User: The target is an NYN domain-containing protein from unclassified Verrucomicrobiota.

Target sequence: MRYEAAHLLVDGYSIIYAWPPLRAALRRNLEGARDRLVAALTPIQDATGIRVTIVFDSRHGSRVSAGELPAGVDVVFTRKGMTADGWIERVVARAGTPAQFLAATNDHAEATMVRSLGGQVITAEELQDWLESETDAVRRTVVRLRENDHERFLRGDG

Starting nanobody, numbered sequentially: EVQLVESGGGLVQAGGSLRLSCAASGSTSSIVSRRWYRQAPGKQRELVASINSRGSIFYVDSVKGRFTISRDNAENTLYLQMNSLKPEDTAVYYCWDLGGYSDDPVYWGQGTQVTVSS

The two are predicted to dock like this:
């Protein structure tokens, strides 16, 4: 396993701003950009079993359009006056085992505070690389399965 | 219930110093993080410095080496010593307190004006 953690805490807007397709989507539709981020992180949970919590501050809205989130993926909108980095810092600070948490952010202050509390940190670039590697692995598996099903269908399997 | 009150702001010449204080009335039994933010006219509020419950400190690059955050837990007071002040440090400075309980609100002070003249 590439990272030794049980729980990925994602500073949602920090990642959206760091990933050009999501940053572009954010300018058009905040809910849509959030939905795309949620969908993009599912392969990590599927492949690794690591719980994913994506944290947004509520200044820019408080909704994702999906009615049901994938198992092991949660979205948190912070209360008015709370920021995503504050929420993440509090979670790590209160944990009995802070090392279980991997915080995804490009904010240097957030990263410094999380590490000092015993948590782990991954940058938006590192998260993107990790996600792409897990997505490629899942996609290749699906392609092989589709090829097997396609050959079986063409042969008239009953 | 917690109230945060900043003091120590004022008008100072470039190169001068100020010490900001943030007194907390009431208390939480657990403080995760304490921060100073500032907001210049027409700009968004920005982080200046923070200190967490383990004593780890962060400064933004623009104030490193010039500003010092510290705290006095016995007096429930947060400090910001600002040296070598520049006109671009002109802003309203706010303190910020994050309690450790899951239902604690974030606490903000009312702000104190710092004006640095050239």
């Amino acid at each position: 396993m590439r990272y030794e953690a049980a729980h990925l805490l994602v500073d949602g807007y920090s990642i959206i701003y760091a990933w050009p397709p999501l940053r572009a989507a954010l300018r058009r539709n905040l809910e849509g950009a959030r939905d795309r981020l949620v969908a993009a992180l599912t392969p990590i949970q599927d492949a690794t079993g690591i719980r994913v919590t994506i944290v947004f501050d509520s200044r820019h809205g408080s909704r994702v359009s999906a009615g049901e989130l994938p198992a092991g993926v949660d979205v948190v909108f912070t209360r008015k006056g709370m920021t995503a980095d504050g929420w993440i810092e509090r979670v790590v600070a209160r944990a009995g085992t802070p090392a279980q948490f991997l915080a995804a952010t490009n904010d240097h202050a957030e990263a410094t505070m999380v590490r000092s509390l015993g948590g782990q940190v991954i940058t938006a670039e590192e998260l993107q690389d990790w996600l792409e590697s897990e997505t490629d692995a899942v996609r290749r598996t699906v392609v092989r399965l589709r090829e097997n099903d396609h050959e079986r269908f063409l042969r008239g399997d009953g | 219930e917690v109230q945060l009150v900043e003091s120590g702001g004022g008008l100072v010449q470039a190169g001068g110093s100020l010490r900001l204080s943030c007194a907390a009335s009431g208390s939480t039994s657990s403080i995760v993080s304490r921060r100073w933010y500032r907001q210049a006219p027409g700009k968004q509020r920005e982080l200046v410095a923070s200190i967490n419950s383990r004593g780890s400190i962060f400064y933004v690059d623009s104030v490193k080496g010039r500003f010092t955050i510290s705290r006095d837990n016995a007096e429930n007071t947060l400090y910001l010593q600002m040296n070598s002040l520049k006109p671009e440090d002109t802003a309203v400075y706010y303190c910020w307190d994050l309690g450790g309980y899951s239902d604690d609100p974030v606490y903000w002070g009312q702000g104190t004006q710092v004006t640095v003249s050239s």

Model: All structures and binding effects here are computed predictions, not laboratory measurements.

User: With V32I+R54T, does the binder become less sticky toward the target?

Model: No, it is predicted to become stickier. In CDR1, the larger I32 keeps valine's contact with target A93 and also reaches R90. In CDR2, T54 only grazes target S116 and L117, whereas arginine rested against L117. Either extra packing or less positive charge near an arginine-rich surface could help. Both changes enter the parent, the best design so far.

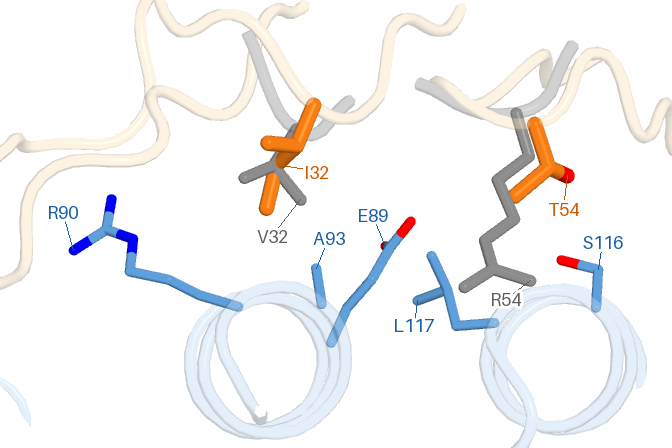
V32I+R54T by target R90, A93, S116 and L117, with old side chains gray, new ones orange and target residues blue. Dashes in these pictures mark polar contacts in a single prediction; the discussion ignores those that don't recur across predictions.

User: Is Y101D+D103N an upgrade?

Model: Yes, a predicted upgrade, and both CDR3 changes carry forward. D101 keeps tyrosine's backbone hydrogen bond with target R90, while N103 loses aspartate's backbone bond with target R79. The contacts don't explain the gain, though moving negative charge toward R90 may help.

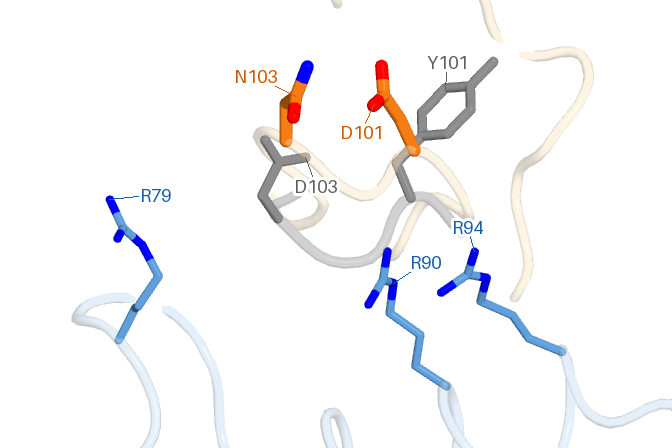
Y101D+D103N with target R79, R90 and R94.

User: What is the expected affinity change for F58Y+S102G?

Model: None to speak of, so the parent stays. In CDR2, Y58 retains phenylalanine's packing against target H108 and A109 and adds T112. CDR3 position 102 only brushes target R90, whether serine or glycine.

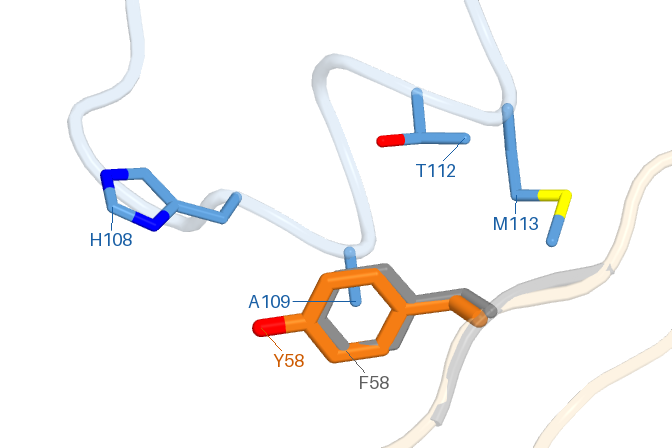
F58Y with target H108, A109, T112 and M113.

User: How would you describe the impact of I57T+F58Y on binding?

Model: Negligible, the predictions suggest, and neither is kept. Y58 again reaches target T112. CDR2 position 57 skims target T112 and M113 before and after, which may be why a polar residue is tolerated.

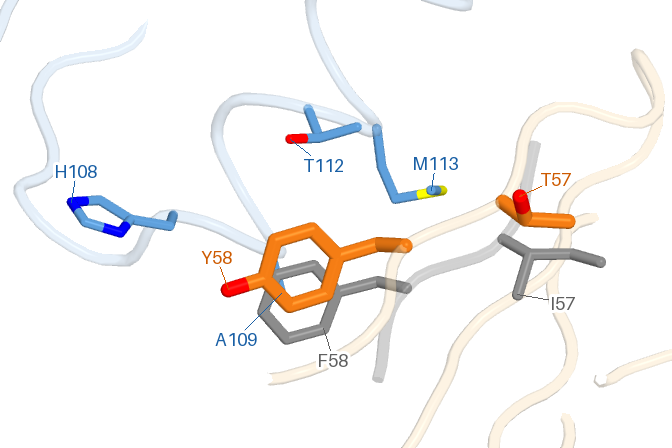
I57T+F58Y near target H108, A109, T112 and M113.

User: Does S33T+V106A make the binder less sticky?

Model: No, about equally sticky in the model, so the parent stands. In CDR1, threonine preserves serine's hydrogen bond to target E89 and adds packing there. In CDR3, the smaller A106 still meets target M82 and now G81, as does framework W108.

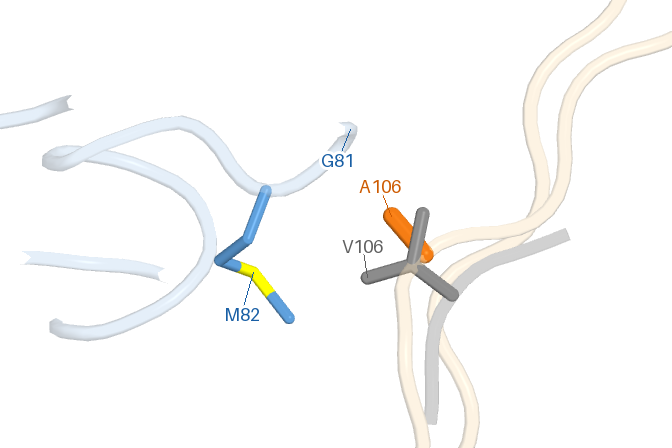
V106A beside target G81 and M82.

User: Is S50A+F58M an upgrade?

Model: No, a predicted downgrade, and it is dropped. Binder position 50 remains at the fringe of target M113, and M58 touches target H108 and A109 as phenylalanine does. A flat ring may fit better than a flexible chain, but the contacts don't settle it.

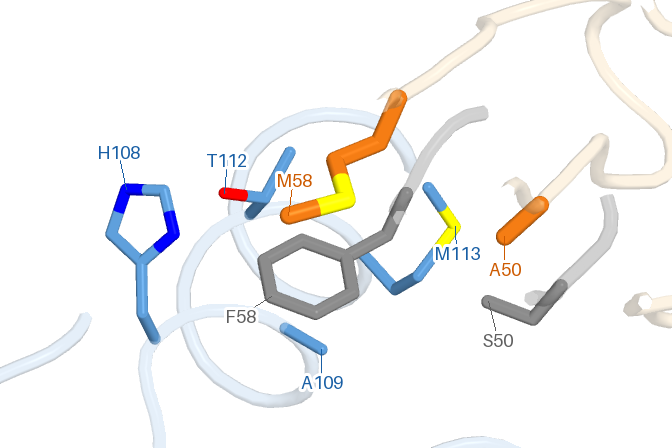
S50A+F58M with target H108, A109 and M113.

User: What affinity change is expected for S33T+F58Y+G100D?

Model: A large decrease, so the parent remains. T33 holds target E89, and Y58 adds target T112. In CDR3, where glycine had little contact, D100 forms a salt bridge with target R94 and a backbone hydrogen bond with R90. These favorable-looking contacts leave the loss unexplained.

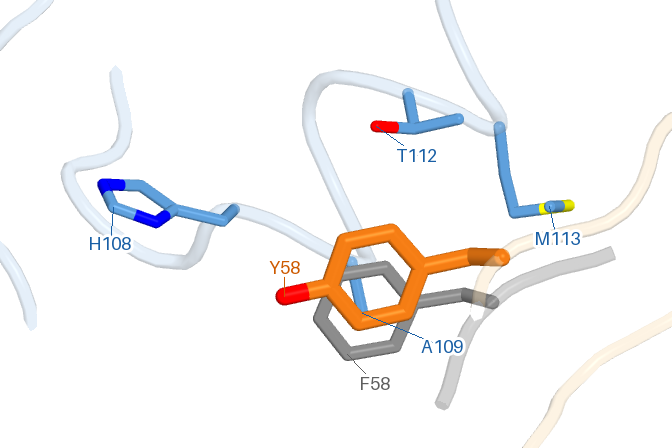
F58Y against target H108, A109 and T112.

User: How does F58Y+G100D+V106A affect binding?

Model: Positively, by prediction, and this becomes the parent. Y58 adds target T112, A106 stays on target M82, and D100 gains a salt bridge and a backbone hydrogen bond with target R94. Binder W96 and W108 also settle against target G86 and G81, respectively. The charge pairing plausibly helps, but the previous trial has it too, so the combination seems to matter.

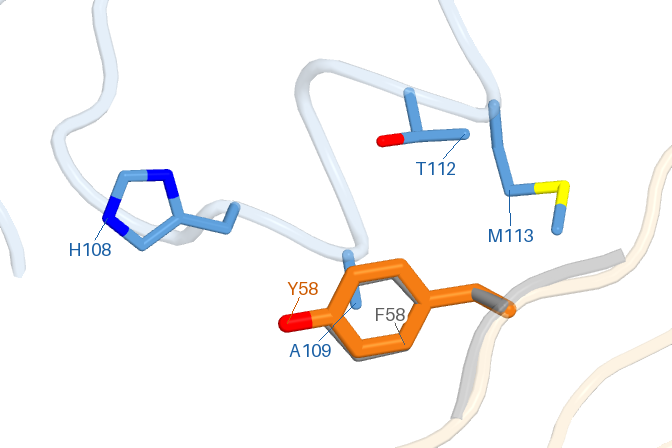
F58Y alongside target H108, A109 and T112.

User: With I32R+W96H, is the binder less sticky?

Model: Yes, predicted to be far less sticky, and both are discarded. The model cannot place this variant reliably. In the parent, I32 lies against target R90 and A93, while W96 in CDR3 covers target G86 and hydrogen-bonds to the G81 backbone. Arginine might be repelled by R90, and histidine offers a smaller ring.

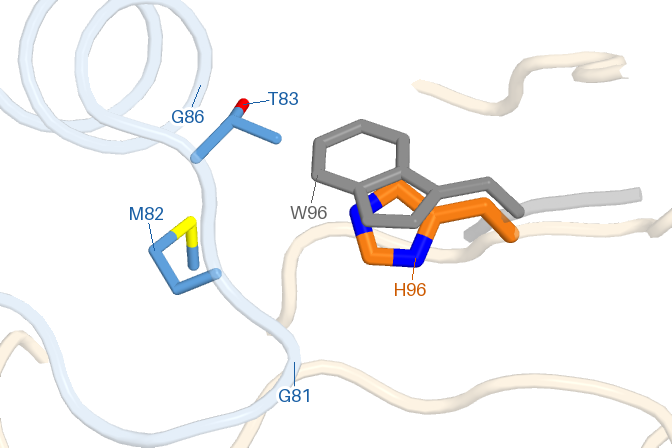
W96H near target G81, M82 and G86.

User: Is T54I+I57V+L98K an upgrade?

Model: No, a steep predicted downgrade, with no dependable bound structure, so the parent holds. Binder T54 and I57 are peripheral, but L98 in CDR3 nestles among target M82, G86 and R90. A positive charge there is the likeliest problem, though it isn't tested alone.

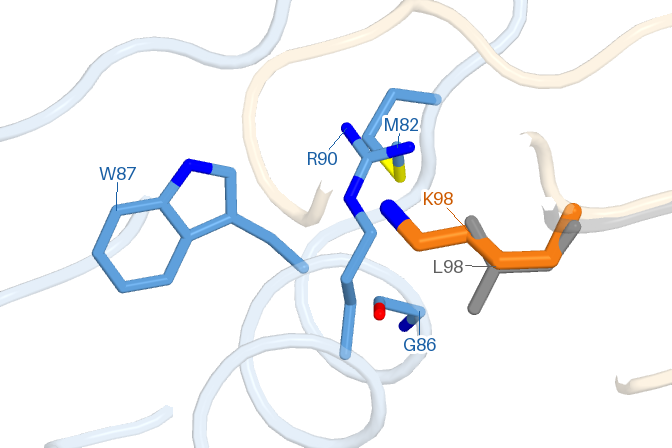
L98K, laid onto the parent's pose, with target M82, G86 and R90.

User: What is the expected affinity change for L98P+S102Y?

Model: A large decrease, and neither is kept. P98 makes a backbone hydrogen bond with target R90 but gives up leucine's packing on M82, G86 and R90. Y102 keeps serine's contact with target R94 and adds R90. Binder I32 also leaves target A93, and D104 loses its bond with R90, suggesting a disturbed fit.

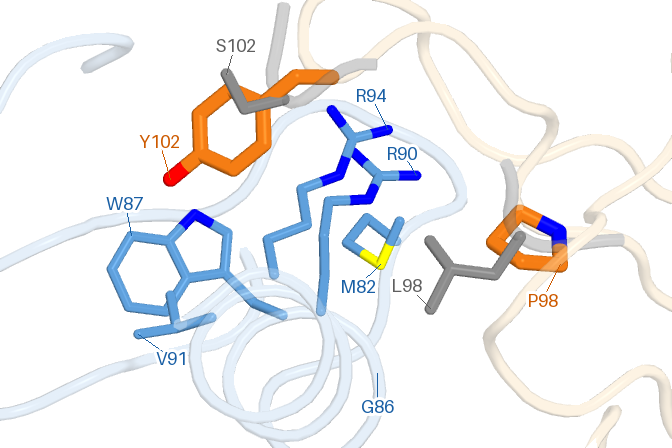
L98P+S102Y with target M82, G86, R90 and R94.

User: How would you describe the impact of D101Y+A106R?

Model: Negative, most likely, so the parent is unchanged. Y101 trades the backbone bond with target R90 for packing on R94, and R106 loses alanine's contact with target M82. Binder D100 and D104 lose backbone bonds too. A more positive CDR3 may suit these arginines poorly.

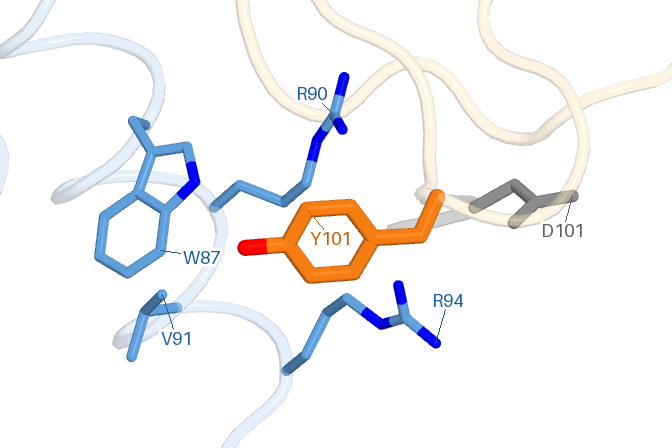
D101Y near target R90 and R94.

User: Does I32R+L98F leave the binder less sticky?

Model: Yes, much less sticky by prediction, and both are dropped. R32 abandons target R90 and A93, finding no stable partner. F98 keeps target R90 but loses M82 and G86, so a rigid ring may not fit leucine's niche.

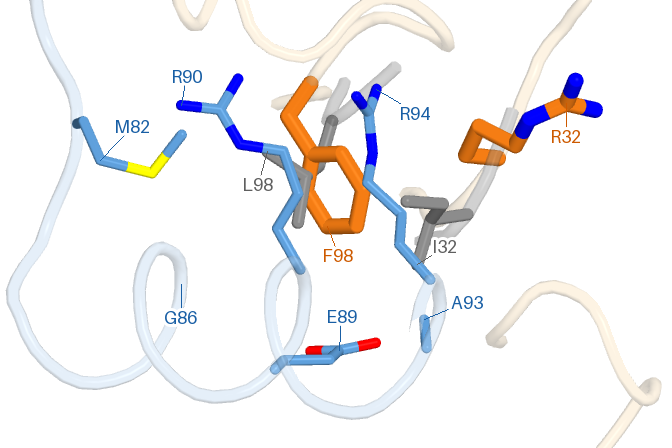
I32R+L98F with target M82, G86, R90 and A93.

User: Is S102R+A106L an upgrade?

Model: No, a computed downgrade, so the parent stays. R102 leaves target R94 for a backbone bond with R79, and L106 spreads from target M82 onto R79 and G81. Meanwhile, binder S33 and D101 lose their hydrogen bonds with target E89 and R90. The added bulk or charge may pull the binder toward R79.

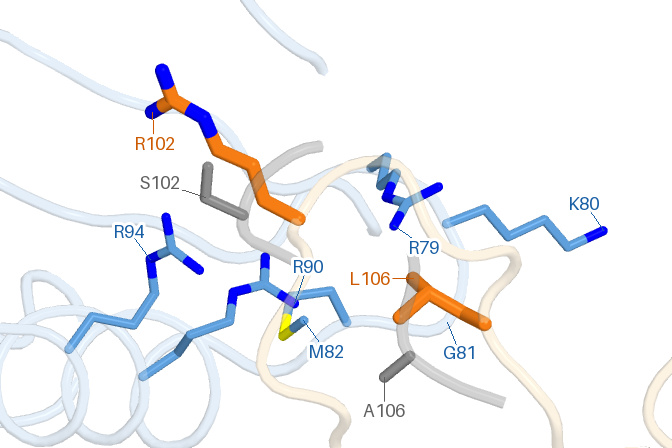
S102R+A106L with target R79, G81, M82 and R94.

User: What affinity change is expected for N103D+A106T?

Model: A decrease, and neither carries forward. D103 just grazes target R79 and R90, where asparagine has no lasting contact, and T106 touches target M82 as alanine does. These small differences offer no clear explanation.

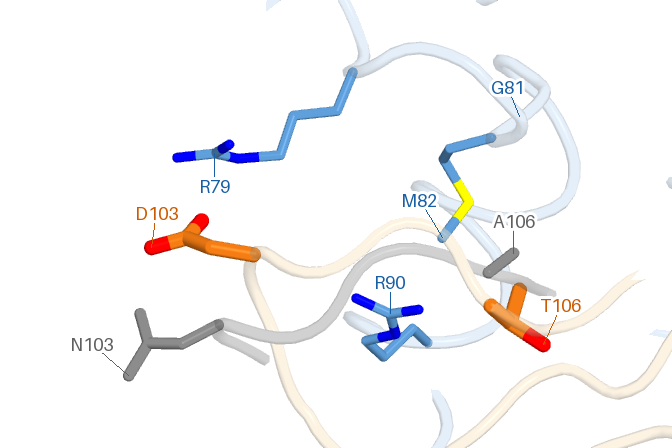
N103D+A106T near target R79, M82 and R90.

User: What is the impact of Y58G+N103D+D104N on binding?

Model: Strongly negative, the model suggests, with no trustworthy placement, so the parent remains. Glycine removes the ring that covers target H108, A109 and T112. The CDR3 changes shift a negative charge from position 104, which has a backbone bond with target R90, to the uninvolved 103. Either loss could matter.

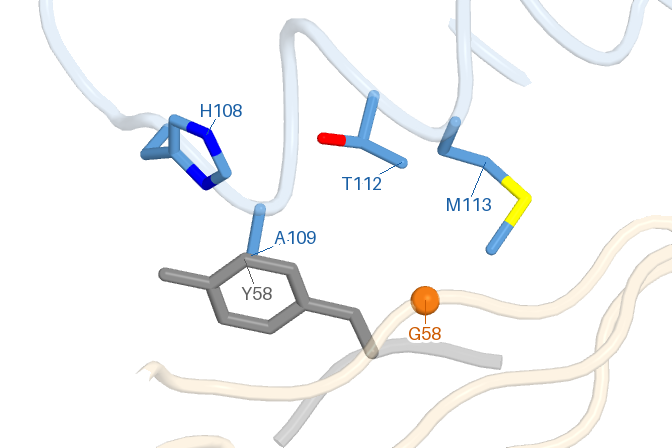
Y58G by target H108, A109 and T112.

User: With S33I+D101M+S102A, does the binder become less sticky?

Model: Yes, far less in the prediction, and it is set aside. Its bound position is uncertain. Isoleucine lacks the hydroxyl that S33 offers target E89, methionine removes a negative charge beside target R90, and alanine trims the serine touching target R94. Nonpolar residues probably suit these charged partners poorly.

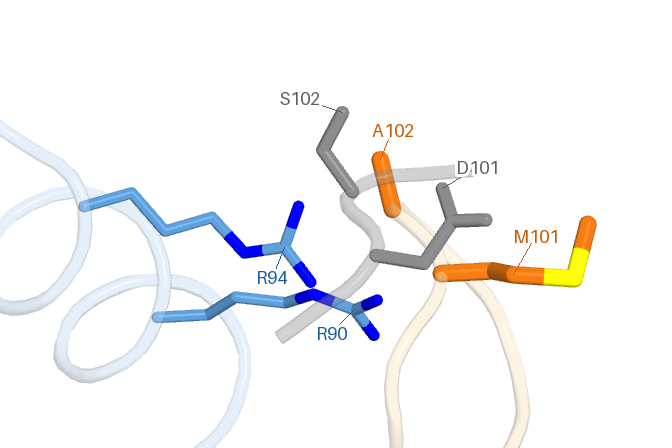
D101M+S102A with target R90 and R94.

User: Is I32R+S53I+D104Y an upgrade?

Model: No, a predicted downgrade, and it isn't kept. In CDR2, I53 presses on target L117, which serine hardly reaches. But R32 again loses target R90 and A93, and Y104 gives up the backbone bond with R90, apparently outweighing that gain.

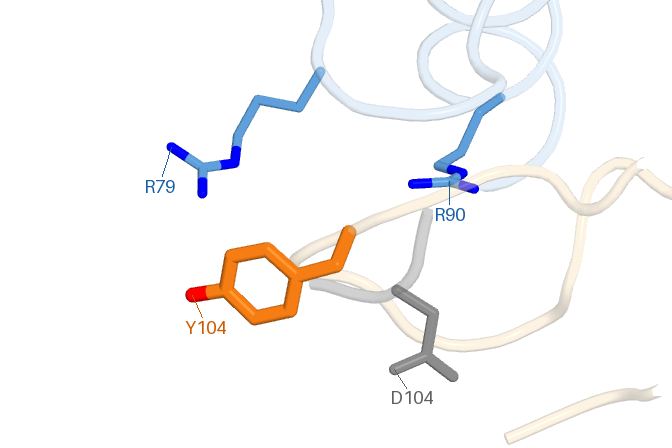
D104Y near target R79 and R90.

User: Which design is best overall?

Model: The one from trial 8, carrying V32I+R54T+F58Y+G100D+Y101D+D103N+V106A. It is predicted to bind far better than the start, with a confidently modelled interface.

Its sequence: EVQLVESGGGLVQAGGSLRLSCAASGSTSSIISRRWYRQAPGKQRELVASINSTGSIYYVDSVKGRFTISRDNAENTLYLQMNSLKPEDTAVYYCWDLGDDSNDPAYWGQGTQVTVSS

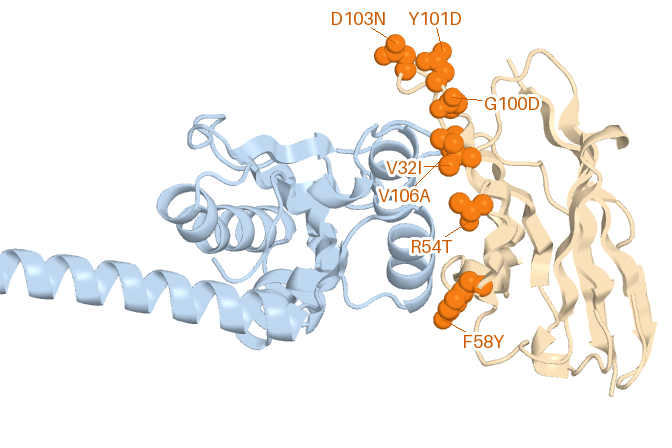
The final complex, with the target pale blue, the binder pale orange and side chains that differ from the start as orange spheres.

User: What does this target want from a binder?

Model: The predictions favor an acidic CDR3 facing the target's helical R90 and R94. Binder D100 supplies the salt bridge to R94, while G99, D101 and D104 make backbone hydrogen bonds with R90. Nearby, target D85 and E89 pair with binder R35, which is never varied, and E89 also accepts the hydroxyl of S33.

For packing, they favor binder I32 against target R90 and A93, L98 among M82, G86 and R90, and W96 and W108 by G81, with a small A106 on M82. On the target's other contacted helix, an aromatic ring at binder 58 covers H108, A109 and T112, while binder N52 meets M113 and S116.

They disfavor arginine at binder 32, 102 or 106, replacing L98, losing the ring at 58, and removing the aspartates at 101 or 104. These lessons all come from combined changes, so each position's share is an inference, and extra contacts alone do not ensure better predicted binding.